Student: The target is a PRD domain-containing protein from Bacillaceae, with this sequence: MNQIQLEEKLSILLTSRVITKNAFNTTLNTFVFLSEKLKKEVIKDSEMFWTHMAMALTRIKEGESEEVPANAIINEMYETPYKSAIEEVIDFIHSLAGLELPEGELVYFYLHLHKVIESNK

The starting antibody Fv, numbered sequentially along each chain, is: VH: QVQLVQSGAEVKKPGSSVKVSCKASGYTFDVYTQHWVRQAPGQGLEWIGVILAEFGFTAYNQKFKGRATITADKSTSTAYMELSSLRSEDTAVYYCAREYDSDDDEDSDRLVWGQGTLVTVSS VL: QIQLTQSPSSLSASVGDRVTITCSASSSVKGVYWYQQKPGKAPKAWIYKATNLYSGVPSRFSGSGSGTDYTLTISSLQPEDFATYYCQQRNLFSSTFGGGTKVEIK

In silico complex, binder last:
């Protein structure tokens, strides 16, 4: 998936009122940030992650609750070899979106950013 | 009371695929890790991979990446492991194992194991 | 990928002997898990996070170590301790087992 393809998909979701403008902008800019970090214009195996991110940012703004993950999972997600890179991406998301990811979404982001980075290094 | 019940033994030809099932009962299926491990005759334990169904997450031992596929059906509390392009060295007992987290901290991180599924690959 | 090397691969000992099994990691890990497996049976969880016995495990078993070097010790071997013992390292992203140590009772 490249930036143009992502923007096209996000635009459909925005026009359909499935996602907010904040979710649209944050997701697209996070793609650019990660693309620069990886030095890749195409980020393979990432479409599901970007779609989830846009939906999650929209749900959090709407105040939806989420299931609390098991403590063992929370403690183990930090054991990724890409911890520093993932935290930079998450810090970028928090800053740009003006929110903090709840623990359930944070687990999802760590796990799937791990897979995305692994597939594109 | 956590129980993992696996599908029955299978005999396969080289080059085919096998799909082993593991049904869980007595707990919430999708918020805990479920592992797949195999043991060839007279050999040690070999980790295949893991699924965390609630988060749509899987990870694999590099040795099996491209041949192993781990999936789950939340509605039936069943995990599956499919191994393709079978070879004679894939003959093994295949175990599912699930992380159990009880209210008691001393049982934290315990793996509960299924009974095992013998897969025999022969020509 | 982290490799775990167990030593010895097998041993024979008498009832009452002290038995020590080692597990060495190729790089530092946060602890290992130990399993007991009897012939024809699935492995049983035995020790978690290097030193902690699961409930129901006899107190003659103990675990120790940190970093790359871990041990399982049986202070006074009993006939029911005949089994193969495996160490494991794991997290959400990967897992590795040691090659196992077969304990035979004379």
């Amino acid at each position: 998936m490249n930036q143009i393809q992502l923007e096209e998909k996000l635009s459909i979701l925005l026009t359909s009122r499935v996602i907010t403008k904040n979710a649209f902008n944050t997701t697209l800019n996070t793609f650019v940030f990660l693309s620069e970090k990886l030095k890749k214009e195409v980020i393979k195996d990432s479409e599901m992650f970007w779609t989830h991110m846009a939906m999650a940012l929209t749900r959090i703004k709407e105040g939806e609750s989420e299931e609390v993950p098991a403590n063992a999972i929370i403690n183990e997600m930090y054991e990724t070899p890409y911890k520093s890179a993932i935290e930079e991406v998450i810090d970028f998301i928090h800053s740009l979106a003006g929110l903090e990811l709840p623990e359930g979404e944070l687990v999802y982001f760590y796990l799937h950013l791990h897979k995305v980075i692994e597939s594109n290094k | 009371q956590v129980q993992l019940v696996q599908s029955g033994a299978e005999v396969k030809k080289p080059g085919s695929s096998v799909k082993v099932s593991c049904k869980a009962s007595g707990y919430t299926f999708d918020v805990y890790t479920q592992h797949w491990v195999r043991q060839a005759p007279g050999q040690g334990l070999e980790w295949i991979g893991v699924i965390l169904a609630e988060f749509g997450f899987t990870a694999y031992n590099q040795k099996f990446k491209g041949r192993a596929t781990i999936t789950a059906d939340k509605s039936t509390s069943t995990a599956y492991m499919e191994l393709s392009s079978l070879r004679s060295e894939d003959t093994a007992v295949y175990y599912c194992a699930r992380e159990y987290d009880s209210d008691d901290d001393e049982d934290s991180d315990r793996l509960v194991w299924g009974q095992g599924t013998l897969v025999t690959v022969s020509s | 990928q982290i490799q775990l090397t167990q030593s010895p691969s097998s041993l024979s000992a008498s009832v009452g002997d002290r038995v020590t099994i080692t597990c060495s990691a190729s790089s530092s890990v946060k602890g290992v898990y130990w399993y007991q497996q009897k012939p024809g049976k699935a492995p049983k969880a035995w020790i978690y996070k290097a030193t902690n016995l699961y409930s129901g495990v006899p107190s003659r078993f103990s675990g120790s170590g940190s970093g790359t070097d871990y041990t399982l010790t049986i202070s006074s071997l009993q006939p029911e301790d005949f089994a193969t013992y495996y160490c494991q390292q794991r997290n959400l992203f990967s897992s590795t087992f040691g090659g196992g140590t077969k304990v035979e009772i004379k």

Tutor: Every structure and binding effect we discuss is computed, not measured.

Student: The first step is light F93V. Light Phe93, in CDR-L3, rests against target Met77, Thr80, Leu111 and His114. Is the substitution predicted to be beneficial, detrimental or neutral?

Tutor: Strongly detrimental, so the starting design remains our template, the best design so far. The variant has no reliable pose. Valine is probably too short to cover the surface that the ring spans.

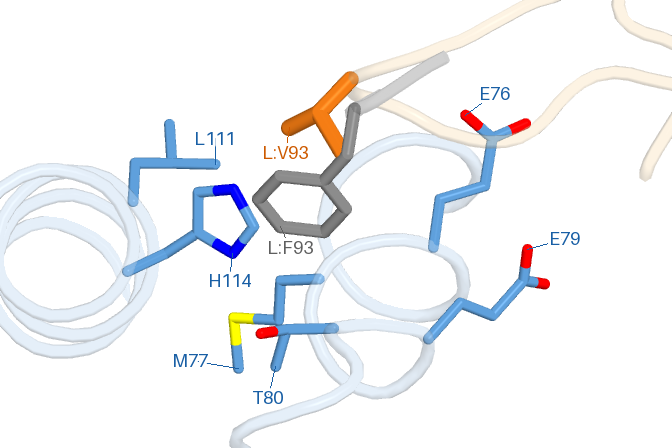
Light F93V laid onto the template's pose, with the old side chain gray, the new one orange, and target residues including Met77, Leu111 and His114 blue. In every panel, a dashed line is a polar contact in that particular model; the discussion ignores those that don't recur across predictions.

Student: Light Asn91, in the same loop, only grazes target Glu76 and Glu79. Is N91D bad news for binding?

Tutor: Yes, the prediction is very bad news. No dependable pose emerges, but a negative charge beside two glutamates would plausibly be repelled.

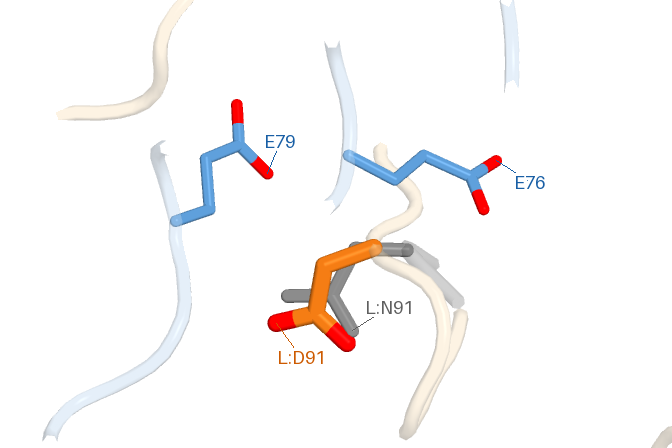
Light N91D with target Glu76 and Glu79.

Student: Light Lys30, in CDR-L1, just brushes target Glu79. Would K30R make the binder better?

Tutor: Probably not; it looks worse, and its placement is uncertain. Arginine keeps the positive charge, and so faint a contact doesn't explain the loss.

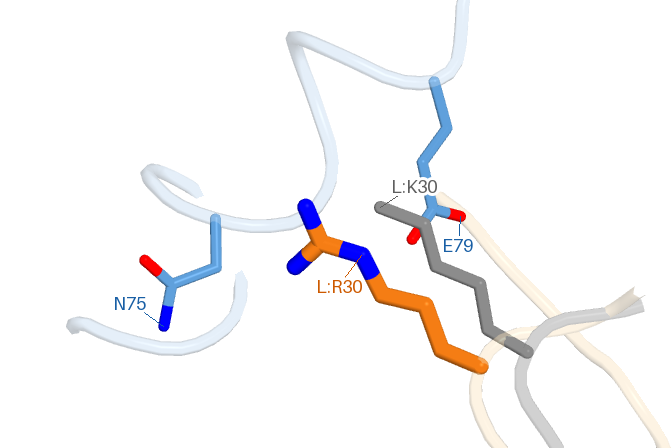
Light K30R with target Asn75 and Glu79.

Student: Back at light Asn91, on the fringe of target Glu76 and Glu79, does N91A bind more tightly or more loosely than the template?

Tutor: Far more loosely, by prediction, with no trustworthy pose. Alanine adds no charge, so repulsion can't be the whole story here. The amide itself may offer a polar contact or support the loop.

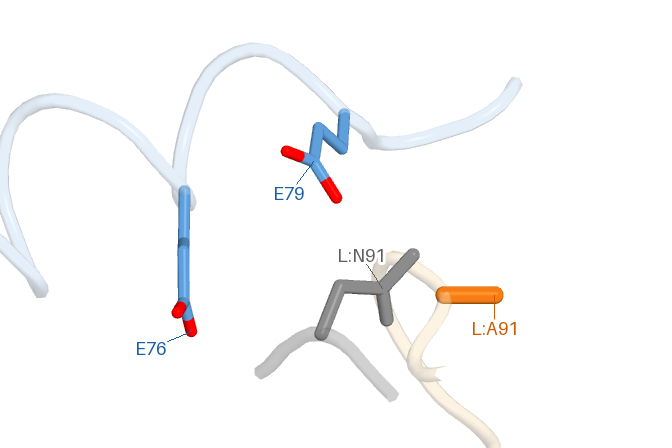
Light N91A laid onto the template's pose, beside target Glu76 and Glu79.

Student: If light N91S puts serine by those same glutamates, does binding go down?

Tutor: Yes, predicted binding goes down, though less than with aspartate or alanine. The pose is again unsettled. Perhaps a neutral hydroxyl replaces part of what the amide provides.

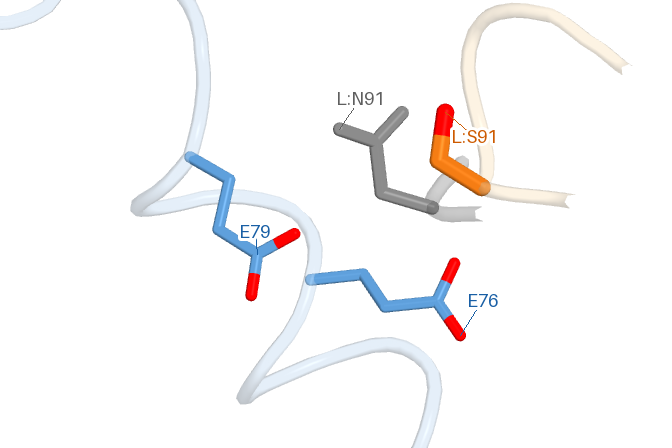
Light N91S with target Glu76 and Glu79.

Student: Light K30S removes the lysine that skims target Glu79. Which label fits: beneficial, detrimental or neutral?

Tutor: Detrimental, in the prediction, and there is no firm pose to inspect. Serine may be too short to reach the glutamate, although arginine's result shows that length alone isn't enough.

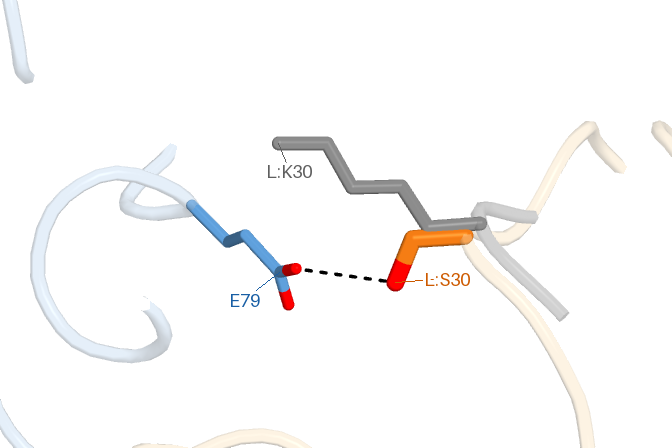
Light K30S with target Glu79.

Student: Heavy Phe57, in CDR-H2, lies against target Leu111 and Lys115. Is F57I bad news?

Tutor: Yes, it is expected to weaken binding greatly, and the variant can't be placed with confidence. Isoleucine is still hydrophobic, which suggests that the ring's size and flat face matter against the leucine and the lysine's carbon chain.

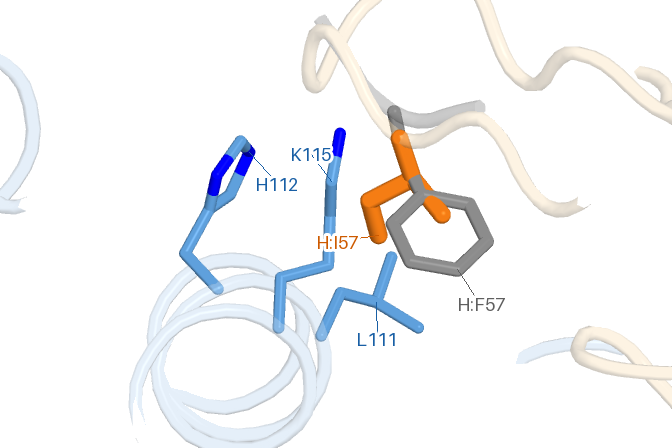
Heavy F57I laid onto the template's pose, with target Leu111, His112 and Lys115.

Student: Nearby, heavy Phe55 nestles among target Pro69, Gly104, Val107, Tyr108 and Leu111, with a backbone hydrogen bond to His112. Would F55A improve the binder?

Tutor: Probably not; it looks worse and yields no convincing pose. Alanine could in principle keep a backbone bond, so the likelier cost is the loss of the ring's nonpolar packing.

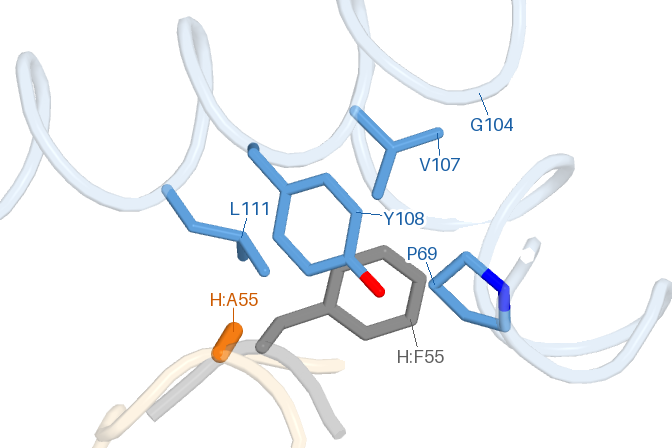
Heavy F55A with target Pro69, Gly104, Val107, Tyr108 and Leu111.

Student: Heavy Asp101, in CDR-H3, has no consistent contact with the target. Does D101F bind more tightly or more loosely than the template?

Tutor: Much more tightly, as modelled, and it becomes the template. Heavy Phe101 settles against target Ala72, Ile73 and Glu76. Heavy Val31 now meets target Ile73 too, and heavy Asp109 no longer sits close to target Glu76. The gain probably comes from burying helix surface and easing repulsion between acids.

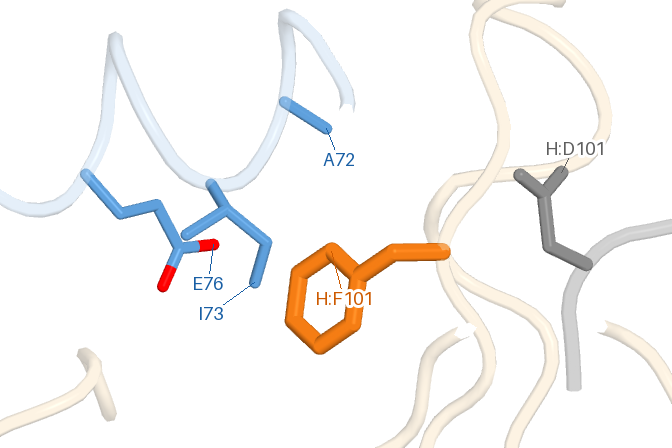
Heavy D101F, with the old binder laid onto the new pose, beside target Ala72, Ile73 and Glu76.

Student: In this template, light Leu92 of CDR-L3 touches target Ile73, Glu76 and Leu111, with a backbone hydrogen bond to Glu76. Does binding drop after L92K?

Tutor: Yes, computed binding drops sharply, leaving no reliable pose. Despite the nearby glutamate, this spot seems to need a nonpolar side chain, and burying lysine's charge would be costly.

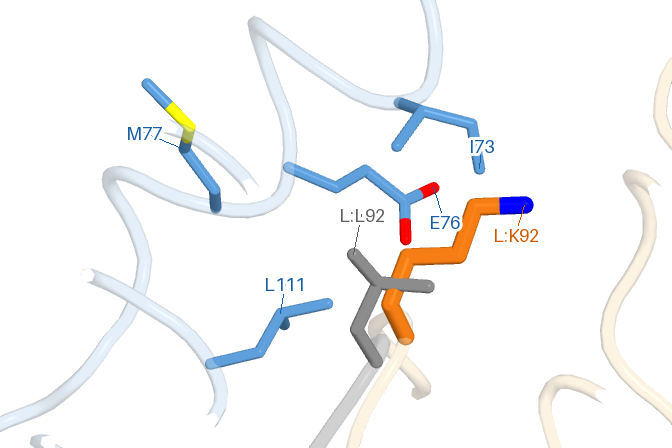
Light L92K laid onto the template's pose, with target Ile73, Glu76, Met77 and Leu111.

Student: Light Phe93 now contacts target Glu79 as well as Met77, Thr80, Leu111 and His114. Is F93Q beneficial, detrimental or neutral?

Tutor: It is predicted to be highly detrimental, and its pose is uncertain. Glutamine reaches farther than valine but is polar and flexible. Together, the two results point to a need for an aromatic ring.

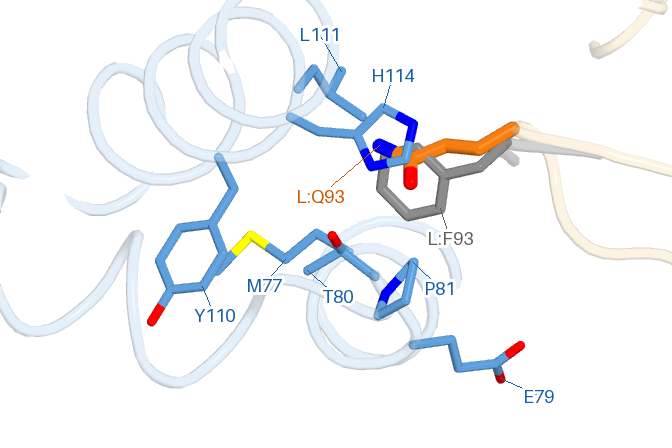
Light F93Q laid onto the template's pose, with target residues including Met77, Thr80, Leu111 and His114.

Student: Heavy Leu52, in CDR-H2, leans on target Ile73. Is L52E bad news for binding?

Tutor: Yes, the prediction is worse. The glutamate hardly reaches target Ile73, and a new contact between heavy Val31 and target Ala70 doesn't make up for it. A carboxylate is presumably a poor partner for isoleucine.

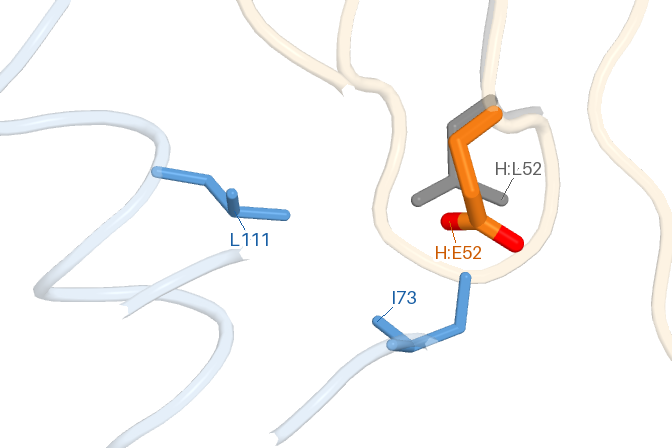
Heavy L52E with target Ile73 and Leu111.

Student: In the current template, light Lys30 lies against target Glu79 and forms a salt bridge with it. Would K30N make the binder better?

Tutor: Probably, yes, and it joins heavy D101F in the template. Yet the salt bridge is gone, and light Asn30 only grazes target Glu79, so the contacts don't explain the gain. Arginine and serine fare worse in the earlier template, so the comparison with them is indirect.

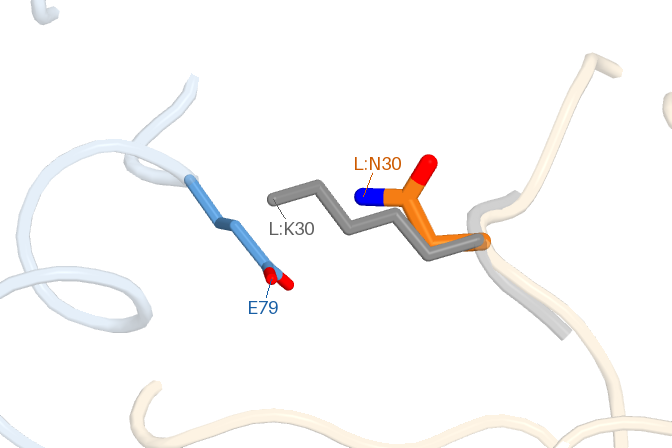
Light K30N with target Glu79.

Student: Light F93Y adds a hydroxyl to the ring that covers target Met77, Glu79, Thr80, Leu111 and His114. Is binding tighter or looser than the template's?

Tutor: Tighter, by prediction, and the substitution is kept. Light Tyr93 retains those contacts and adds a hydrogen bond to the backbone of target Met77, a residue that light Leu92 now touches as well. Unlike valine or glutamine, tyrosine seems to preserve the ring's fit while adding a polar anchor.

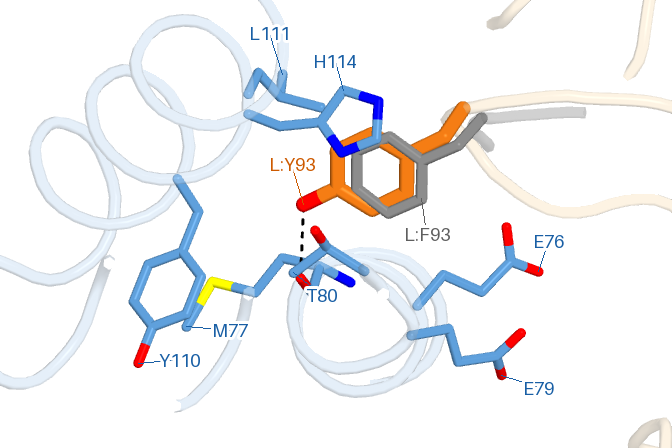
Light F93Y with target residues including Met77, Glu79, Thr80, Leu111 and His114.

Student: Which design comes out best overall?

Tutor: The one with heavy D101F + light K30N + light F93Y. It ranks far above the start, and its interface is predicted with confidence. Its sequence is: VH: QVQLVQSGAEVKKPGSSVKVSCKASGYTFDVYTQHWVRQAPGQGLEWIGVILAEFGFTAYNQKFKGRATITADKSTSTAYMELSSLRSEDTAVYYCAREYFSDDDEDSDRLVWGQGTLVTVSS VL: QIQLTQSPSSLSASVGDRVTITCSASSSVNGVYWYQQKPGKAPKAWIYKATNLYSGVPSRFSGSGSGTDYTLTISSLQPEDFATYYCQQRNLYSSTFGGGTKVEIK

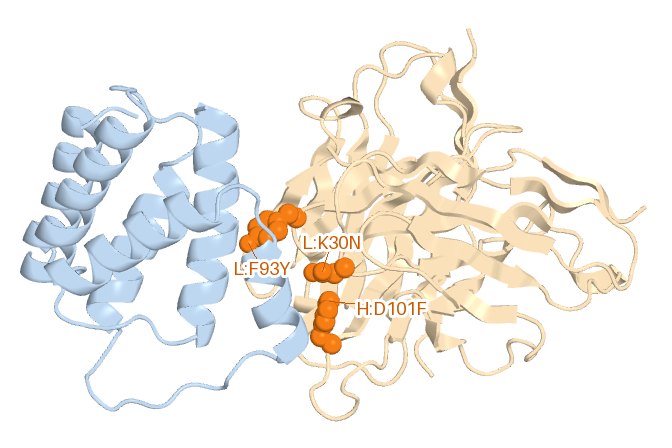
The whole final complex, with the target pale blue, the binder pale orange, and side chains that differ from the start as orange spheres.

Student: So what does this target want from a binder?

Tutor: The predictions favor aromatic and other nonpolar side chains laid against its helices. Heavy Phe101 covers target Ala72 and Ile73. Heavy Phe55, heavy Phe57, light Leu92 and light Tyr93 gather around target Leu111, with the tyrosine also bonding to the target's backbone.

Near target Glu79, they favor neutral amides. Light Asn30 and Asn91 both hydrogen-bond to it in the final model, and both positions are sensitive even when their contacts look marginal.

They disfavor trading the rings at heavy 55, heavy 57 or light 93 for smaller side chains, and putting charged residues in place of heavy Leu52 or light Leu92. They also argue against shrinking light Asn91, or swapping it for an acid beside target Glu76 and Glu79.